Mutating a minibinder against Culicoides sonorensis CSON014215

The surface that the binder covered had two parts: a helix near the end of the target chain, rich in aliphatic side chains, and a neighboring patch of strands and loops bearing proline and aromatic rings. The target was the CSON014215 protein of the biting midge Culicoides sonorensis, possibly just one domain of it, and the binder was a helical miniprotein of 83 residues. All structures here were modeled, so every effect on binding is a prediction rather than a measurement.

Target sequence: MFLNKEARAEIVGPTVKYLTPGSTLKLICRVLQSTEKTAYIFWYHNNRMINYDMDRGINVSTEADFHNSELTILHANKEHSGNYTCVPQNSQPASTIVHIFKEVIFSESIQLLSKQVIAENVK

Starting binder sequence: SEKKKKKFRKNLPKITDQILSKIYPVLKKYAKKNGYSIDRLDKFFKKAKKKYKKFFKKAETEDELTELLENFYLFTVYLLINQ

Folding the sequences together gives this model.
């Protein structure tokens, strides 16, 4: 009986993420190359497990087959900065660092600008 | 809308380059207003493009690309602030 040492978590996107206060933080954890049934996926913010922190505005939605889990924080603030680690059963964990900081100048919404360009190119 | 998804995937490099070209003037205005060197902005913008290149290419949805470009912008601002 050999454990699959290649089984690992992956958090989608860059390993360091940046947001402004009030933004939605969304992290998606995928479990790759698992050969054993996964019965749980735990999320940690720094050293605190946050799976059951809905009353703190933290939503964790894990798929029934435990190959994907989505962490969502609406209206994230500076307290939500830090290390986020996804720990699936029997798999190597994955981490990402989140920086939430106030931009001190006006800026046009990069989201609005991006959506406008996309719309022009998908008609 | 499968038609829009196909056009998005086909035009992804063009879309990405167009948005980046619109982000740069925003960053330049920010840098000038706050007294940051344009030479440093150009260095950080190039560094950010290099870091995000693989993620831009792998974007599957409009929302994913939009989020990546916002992160690209904020990363560049972060570099300027933490000079």
């Amino acid at each position: 009986m050999f454990l699959n040492k290649e089984a690992r978590a992956e958090i989608v996107g860059p390993t360091v993420k940046y947001l402004t206060p009030g933004s939605t933080l969304k992290l998606i954890c995928r479990v790759l190359q698992s050969t054993e049934k996964t019965a749980y996926i735990f999320w940690y913010h720094n050293n605190r497990m946050i799976n059951y922190d809905m009353d703190r505005g933290i939503n964790v939605s894990t798929e029934a087959d435990f190959h994907n889990s989505e962490l969502t924080i609406l209206h994230a603030n500076k307290e939500h900065s830090g290390n986020y680690t996804c720990v699936p059963q029997n798999s190597q964990p994955a981490s990402t660092i989140v920086h939430i900081f106030k931009e001190v100048i006006f800026s046009e919404s990069i989201q609005l600008l991006s959506k406008q360009v996309i719309a022009e190119n998908v008609k | 809308s499968e038609k829009k998804k196909k056009k998005f995937r086909k035009n992804l490099p063009k879309i990405t380059d167009q948005i980046l070209s619109k982000i740069y003037p925003v960053l330049k205005k920010y840098a000038k207003k706050n007294g940051y060197s344009i030479d440093r902005l150009d260095k950080f913008f190039k560094k950010a493009k290099k870091k995000y290149k693989k993620f831009f290419k792998k974007a599957e949805t409009e929302d994913e690309l939009t989020e990546l470009l916002e992160n690209f912008y904020l990363f560049t601002v972060y570099l300027l602030i933490n000079q």

Binder helix 1 lay along the target helix, helix 2 touched the loop around target P14, and helix 3 spanned both parts of the site. Each round mutated the parent, meaning the best binder so far, and was compared with it.

Round 1. Following E70W, the target was predicted to be bound less well than by the parent. In binder helix 3, the glutamate had rested against target Q111 and hydrogen-bonded to it. Tryptophan reached target S107, I110 and Q111 but made no such bond, and binder T66 lost contact with target S114. The broader contact apparently did not repay the lost bond or the added bulk, and the mutation was dropped.

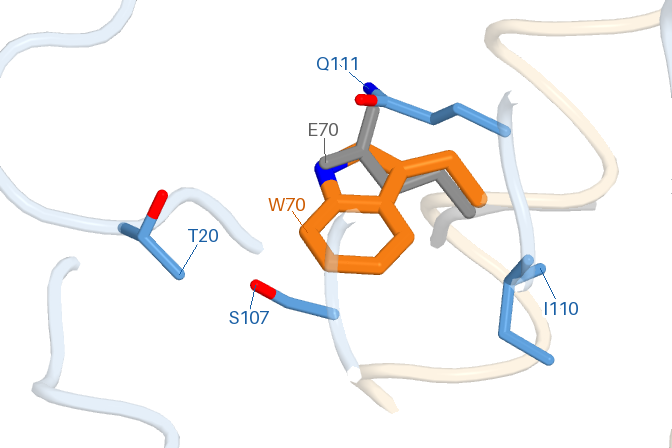
E70W beside target T20, S107, I110 and Q111, with the old side chain gray, the new one orange and target residues blue. These views use one predicted model apiece and draw its polar contacts as dashes; only those that persist from model to model count as bonds in the text.

Round 2. With F55Y/N71Q/Y78F, predicted binding improved. In helix 3, the longer Q71 kept asparagine's hydrogen bond to the backbone of target Y18 and also reached target K17. F78, lacking tyrosine's hydroxyl, still met target Y18, H99 and F101. In helix 2, Y55 held target P14 but not G13, while binder L74 lost target L19 and T20. The extra reach at 71 may have helped, but no single mutation could be credited. All three were carried forward.

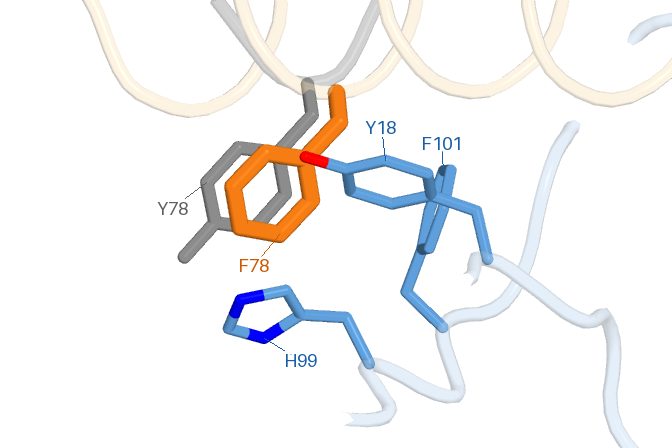
Y78F with target Y18, H99 and F101.

Round 3. The T66V variant brought neither gain nor loss in predicted binding. Valine resembles threonine in shape but has a methyl in place of the hydroxyl. From helix 3 it kept target Q111 and S114 and added K115, while binder I19 lost target L113. The hydroxyl seemed dispensable, but the parent stayed as it was.

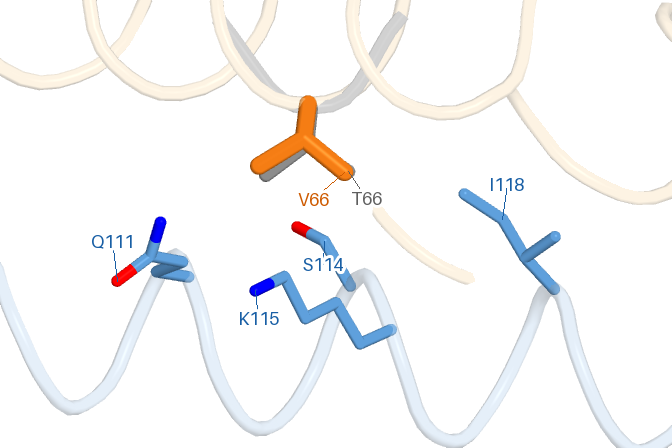
T66V with target Q111, S114, K115 and I118.

Round 4. The computed verdict on K5R/I19A/F78Y was reduced binding. In helix 1, position 5 made no lasting target contact as either residue. I19 had covered target L113, S114 and V117, whereas alanine reached only V117. Binder Q18 also lost its packing against V117, although binder L69 gained target S114. Y78 touched the same residues as F78. Thinner packing or the restored hydroxyl could have been responsible, and the set was discarded.

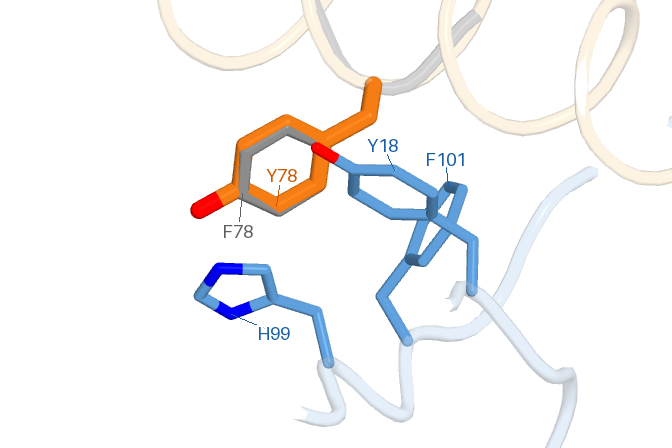
F78Y with target Y18, H99 and F101.

Round 5. The binder with Q71Y was predicted to outbind the parent. Tyrosine gave up the hydrogen bond to the backbone of target Y18 but spread across target P14, K17 and Y18. Binder L74 regained target L19 and T20, while binder Y73 lost its bond to target E103 and binder F78 lost target F101. A broad ring probably suited this proline and aromatic surface better than a slender amide did. This variant became the parent.

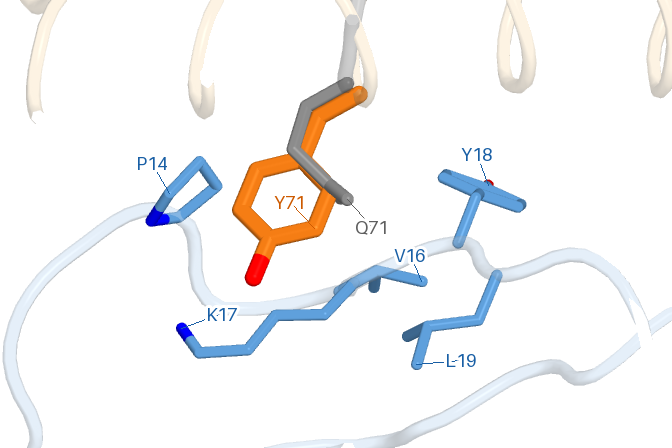
Q71Y with target P14, V16, K17, Y18 and L19.

Round 6. Following K7D/V26Y/L65W, predicted binding fell far below the parent's. In helix 1, D7 kept the bond to the backbone of target K123 but no longer packed against that residue, and Y26 found no stable partner. In helix 3, W65 engaged target S114 and I118. Contacts formed elsewhere, but binder I15, Q18 and I19 lost packing against target I118, V117 and S114, respectively. The large rings may have shifted helix 1, and none of the mutations was kept.

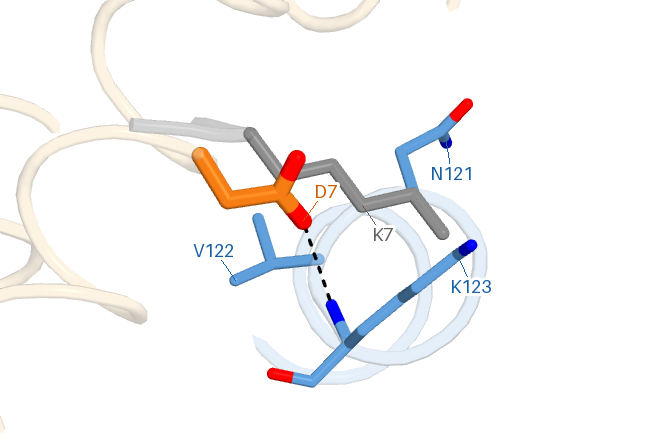
K7D with target N121, V122 and K123.

Round 7. With Y30F/Y55R/Y71I, predicted binding weakened sharply. In the parent, binder Y30 had touched target I105 and F106, Y55 had met G13 and P14, and Y71 had covered P14, K17 and Y18. The variant could not be placed reliably on the target, so its contacts were unknown. Removing both rings from around P14 was a plausible but unproven cause. The parent was retained.

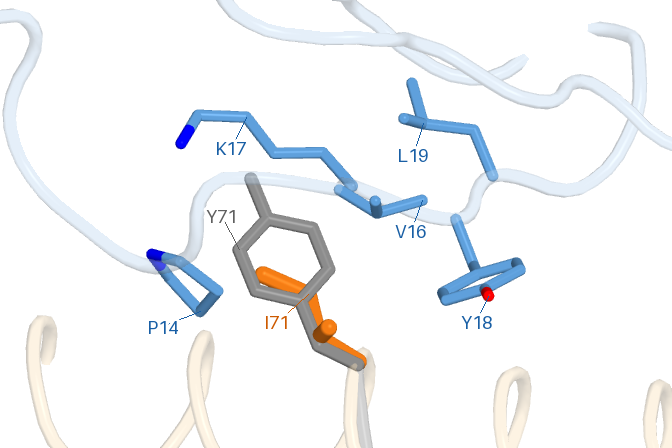
Y71I, with the variant laid onto the earlier design's pose, beside target P14, V16, K17, Y18 and L19.

Round 8. The V26Y variant was dropped, as it was predicted to bind far worse. The valine in helix 1 had only grazed target E108 and L113. Tyrosine reached target F106, while target F101 gained binder F78 and lost binder V77. These modest shifts did not explain so large a decline, although the ring may have been too bulky here. This mutation alone could have accounted for the result of round 6.

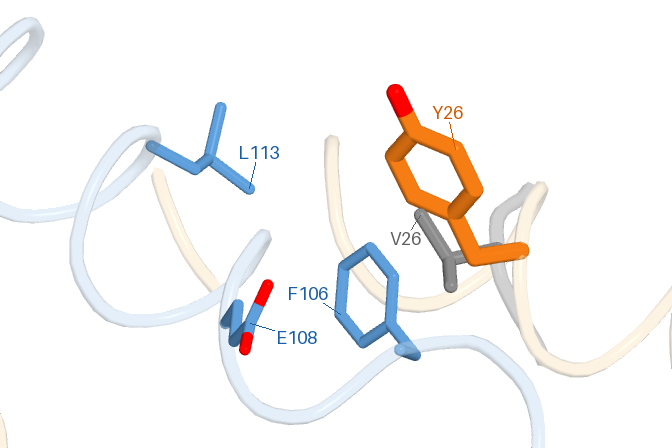
V26Y with target F106, E108 and L113.

Round 9. The computed verdict on T66V was improved binding. Threonine had touched target Q111 and S114, and valine kept only Q111, so the contacts offered no explanation. The same mutation had been neutral in round 3, before the binder carried Y71, suggesting that its value depended on the surrounding design. V66 was carried forward.

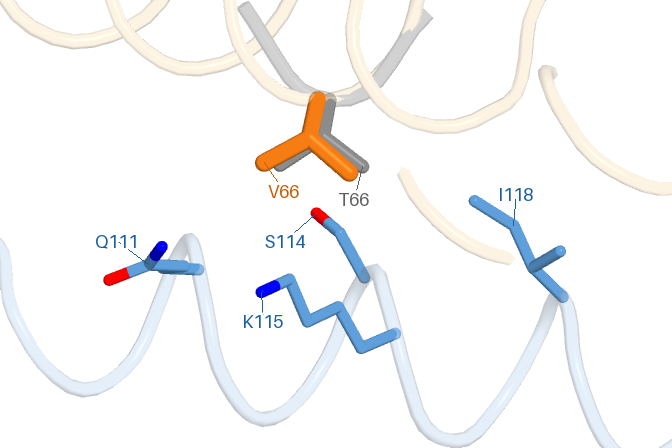
T66V with target Q111, S114, K115 and I118.

Round 10. The binder with N34K was predicted to fall far short of the parent. Neither residue at this helix 1 position held a contact with the target. Yet binder Y73 lost target S107 and its hydrogen bond to the backbone of target F106, and binder L74 lost target I105. Any effect was presumably indirect, and N34 stayed.

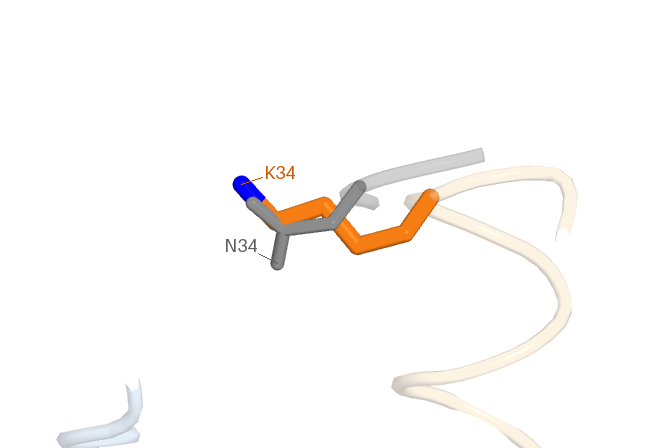
N34K, with no target residue near enough to be drawn.

Round 11. Following I19A, the target was predicted to be bound about as well as by the parent. Isoleucine had lain against target S114 and V117, whereas alanine merely brushed L113 and V117. Binder Y73 traded its backbone bond to target F106 for packing, and binder F8 and Q18 lost packing against target I118 and V117. The large side chain seemed unnecessary in this parent, which cautioned against blaming I19A alone for round 4. The mutation was not adopted.

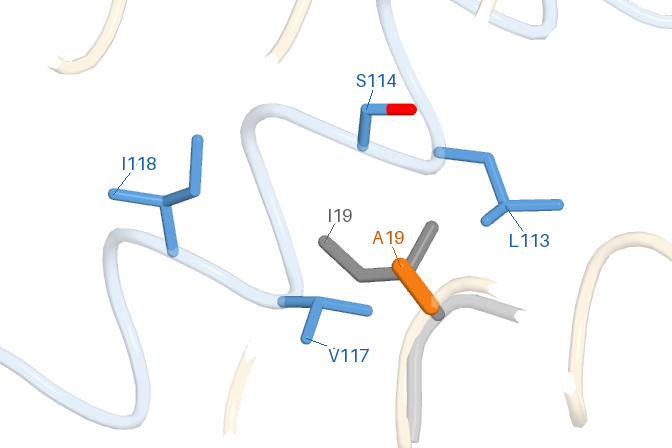
I19A with target L113, S114, V117 and I118.

Round 12. With I81Q, predicted binding held steady. Near the end of helix 3, glutamine leaned against target F101 as isoleucine had. Its methylene groups can cover a ring while its amide remains in water, which may explain the tolerance. The parent did not change.

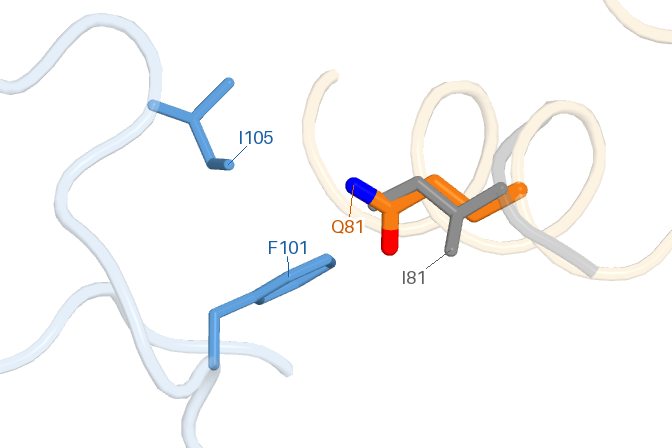
I81Q with target F101 and I105.

Round 13. The V26Y variant bound worse in the model and was dropped again. In this parent, valine rested on target I110. Tyrosine touched target F106, S109, I110 and L113, but binder E70 lost I110. Wider contact thus brought no benefit, consistent with a position better suited to a small side chain.

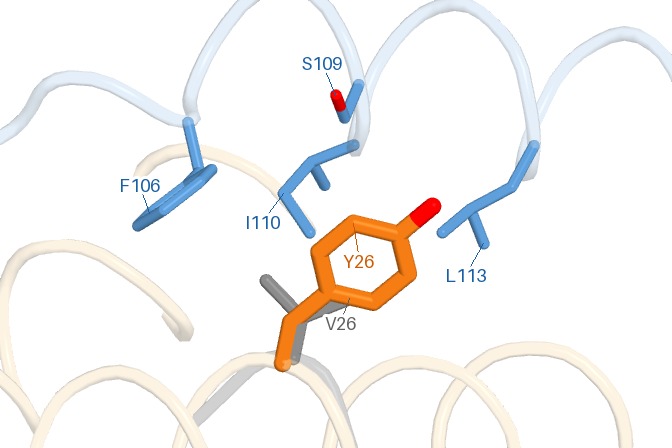
V26Y with target F106, S109, I110 and L113.

Round 14. The computed verdict on K4R/V26Y/Y71Q was greatly reduced binding. In helix 1, R4 touched target V122 as lysine had, and Y26 repeated its contacts from round 13. Q71 recovered the bond to the backbone of target Y18 but gave up P14 and K17. Despite gains elsewhere, binder F8, E70 and Y73 lost interactions with target I118, I110 and F106, respectively. Y26 and Q71 had each fared worse in single comparisons, so both probably contributed. The set was rejected.

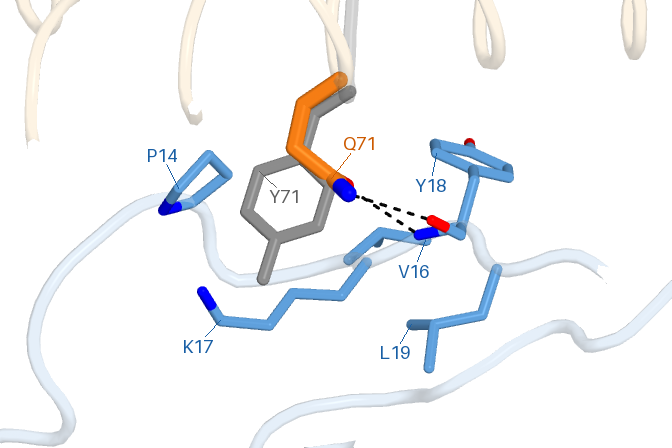
Y71Q with target P14, V16, K17, Y18 and L19.

Round 15. The binder with L69T matched the parent in predicted binding. The leucine in helix 3 had only skimmed target I110 and S114. Threonine settled against I110, binder E70 lost that residue, and binder V66 gained target K115. The exchanges appeared to cancel, and L69 remained.

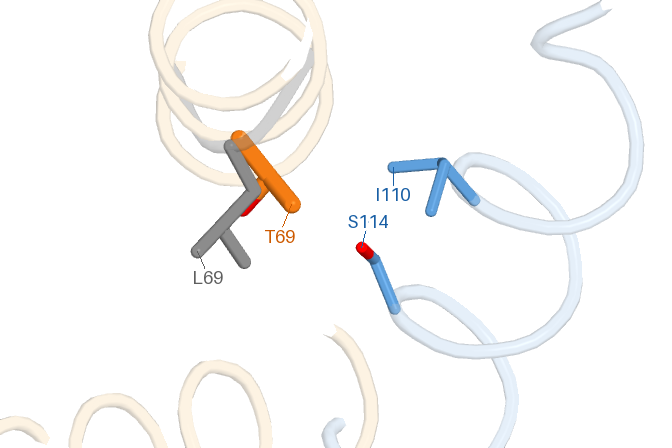
L69T with target I110 and S114.

Round 16. Following N34K/K51R/I81Q, predicted binding stayed about level with the parent's. K34 again lay clear of the target, R51 in helix 2 came lightly against target T15 and V16, and Q81 kept target F101. The steep decline seen with N34K alone did not recur. Either the other mutations compensated or that earlier prediction was fragile, and the contacts could not settle which. Nothing was carried forward.

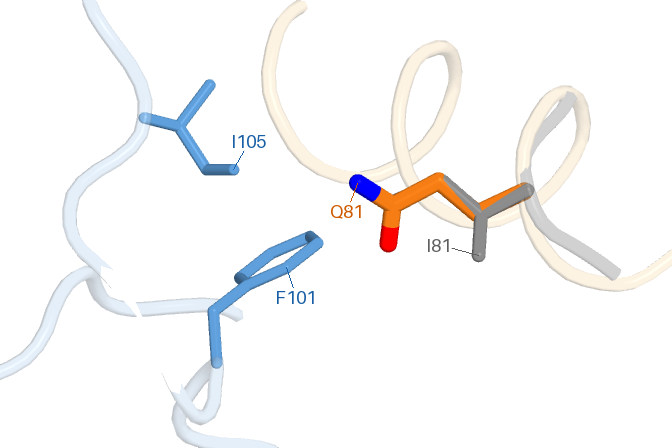
I81Q with target F101 and I105.

Round 17. With F75Y, predicted binding weakened greatly. Both rings at this helix 3 position lay against target Y18. However, binder Y73 lost its bond to the backbone of target F106, binder L74 lost target I105, and binder V77 lost target F101. The added hydroxyl may have been hard to accommodate, nudging the helix away from these residues. F75 was retained.

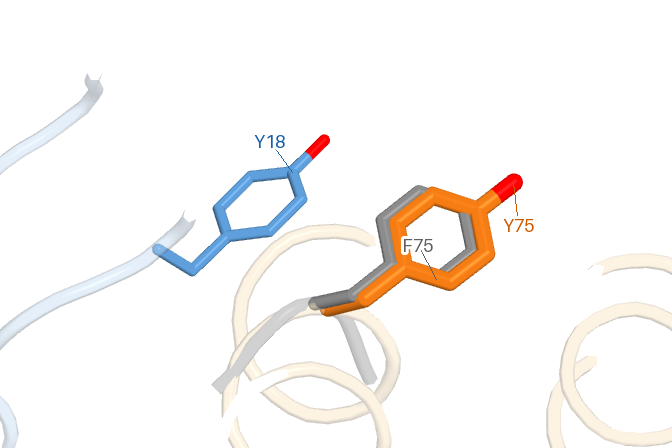
F75Y with target Y18.

The best design was the one from round 9, which differed from the start by F55Y/T66V/N71Y/Y78F. It was predicted to bind far better than the starting binder, with a confidently modeled interface.

Final binder sequence: SEKKKKKFRKNLPKITDQILSKIYPVLKKYAKKNGYSIDRLDKFFKKAKKKYKKYFKKAETEDELVELLEYFYLFTVFLLINQ

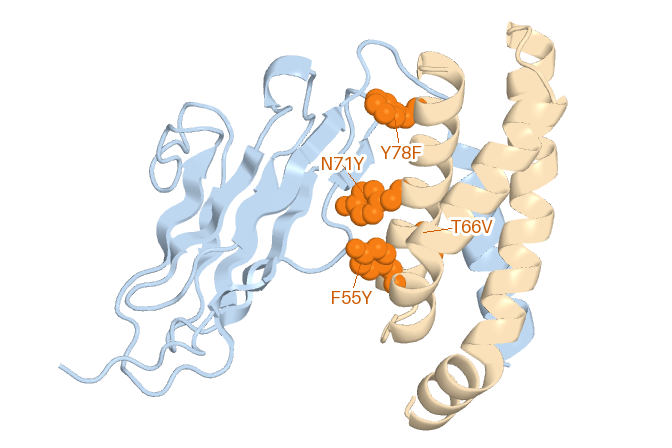
The final complex, with the target pale blue, the binder pale orange and side chains that differ from the start as orange spheres.

The predictions favored aromatic and aliphatic cover for the target's strands and loops. Binder Y71 spanned target P14, K17 and Y18, and outperformed a glutamine that bonded to the backbone. Binder Y52, Y55 and L68 joined it around P14, while L74, F75, V77 and F78 covered the region of target Y18, H99, F101 and I105. Phenylalanine was preferred to tyrosine at 75, whereas Y55 and F78 were never tested alone.

Along the target helix, the models favored compact valines at binder position 26 and, depending on the parent, at 66. Binder F8, I15 and I23 supplied nonpolar cover for target I110, I118 and V122. Binder K7, N11, Q18 and Y73 provided hydrogen bonds to target K123, N121 and F106, and positions 19, 69 and 81 tolerated smaller or more polar residues. The predictions argued against tyrosine at 26, tryptophan at 70 and, less consistently, lysine at 34. On this target, a bigger side chain that touched more residues was no guarantee of better predicted binding.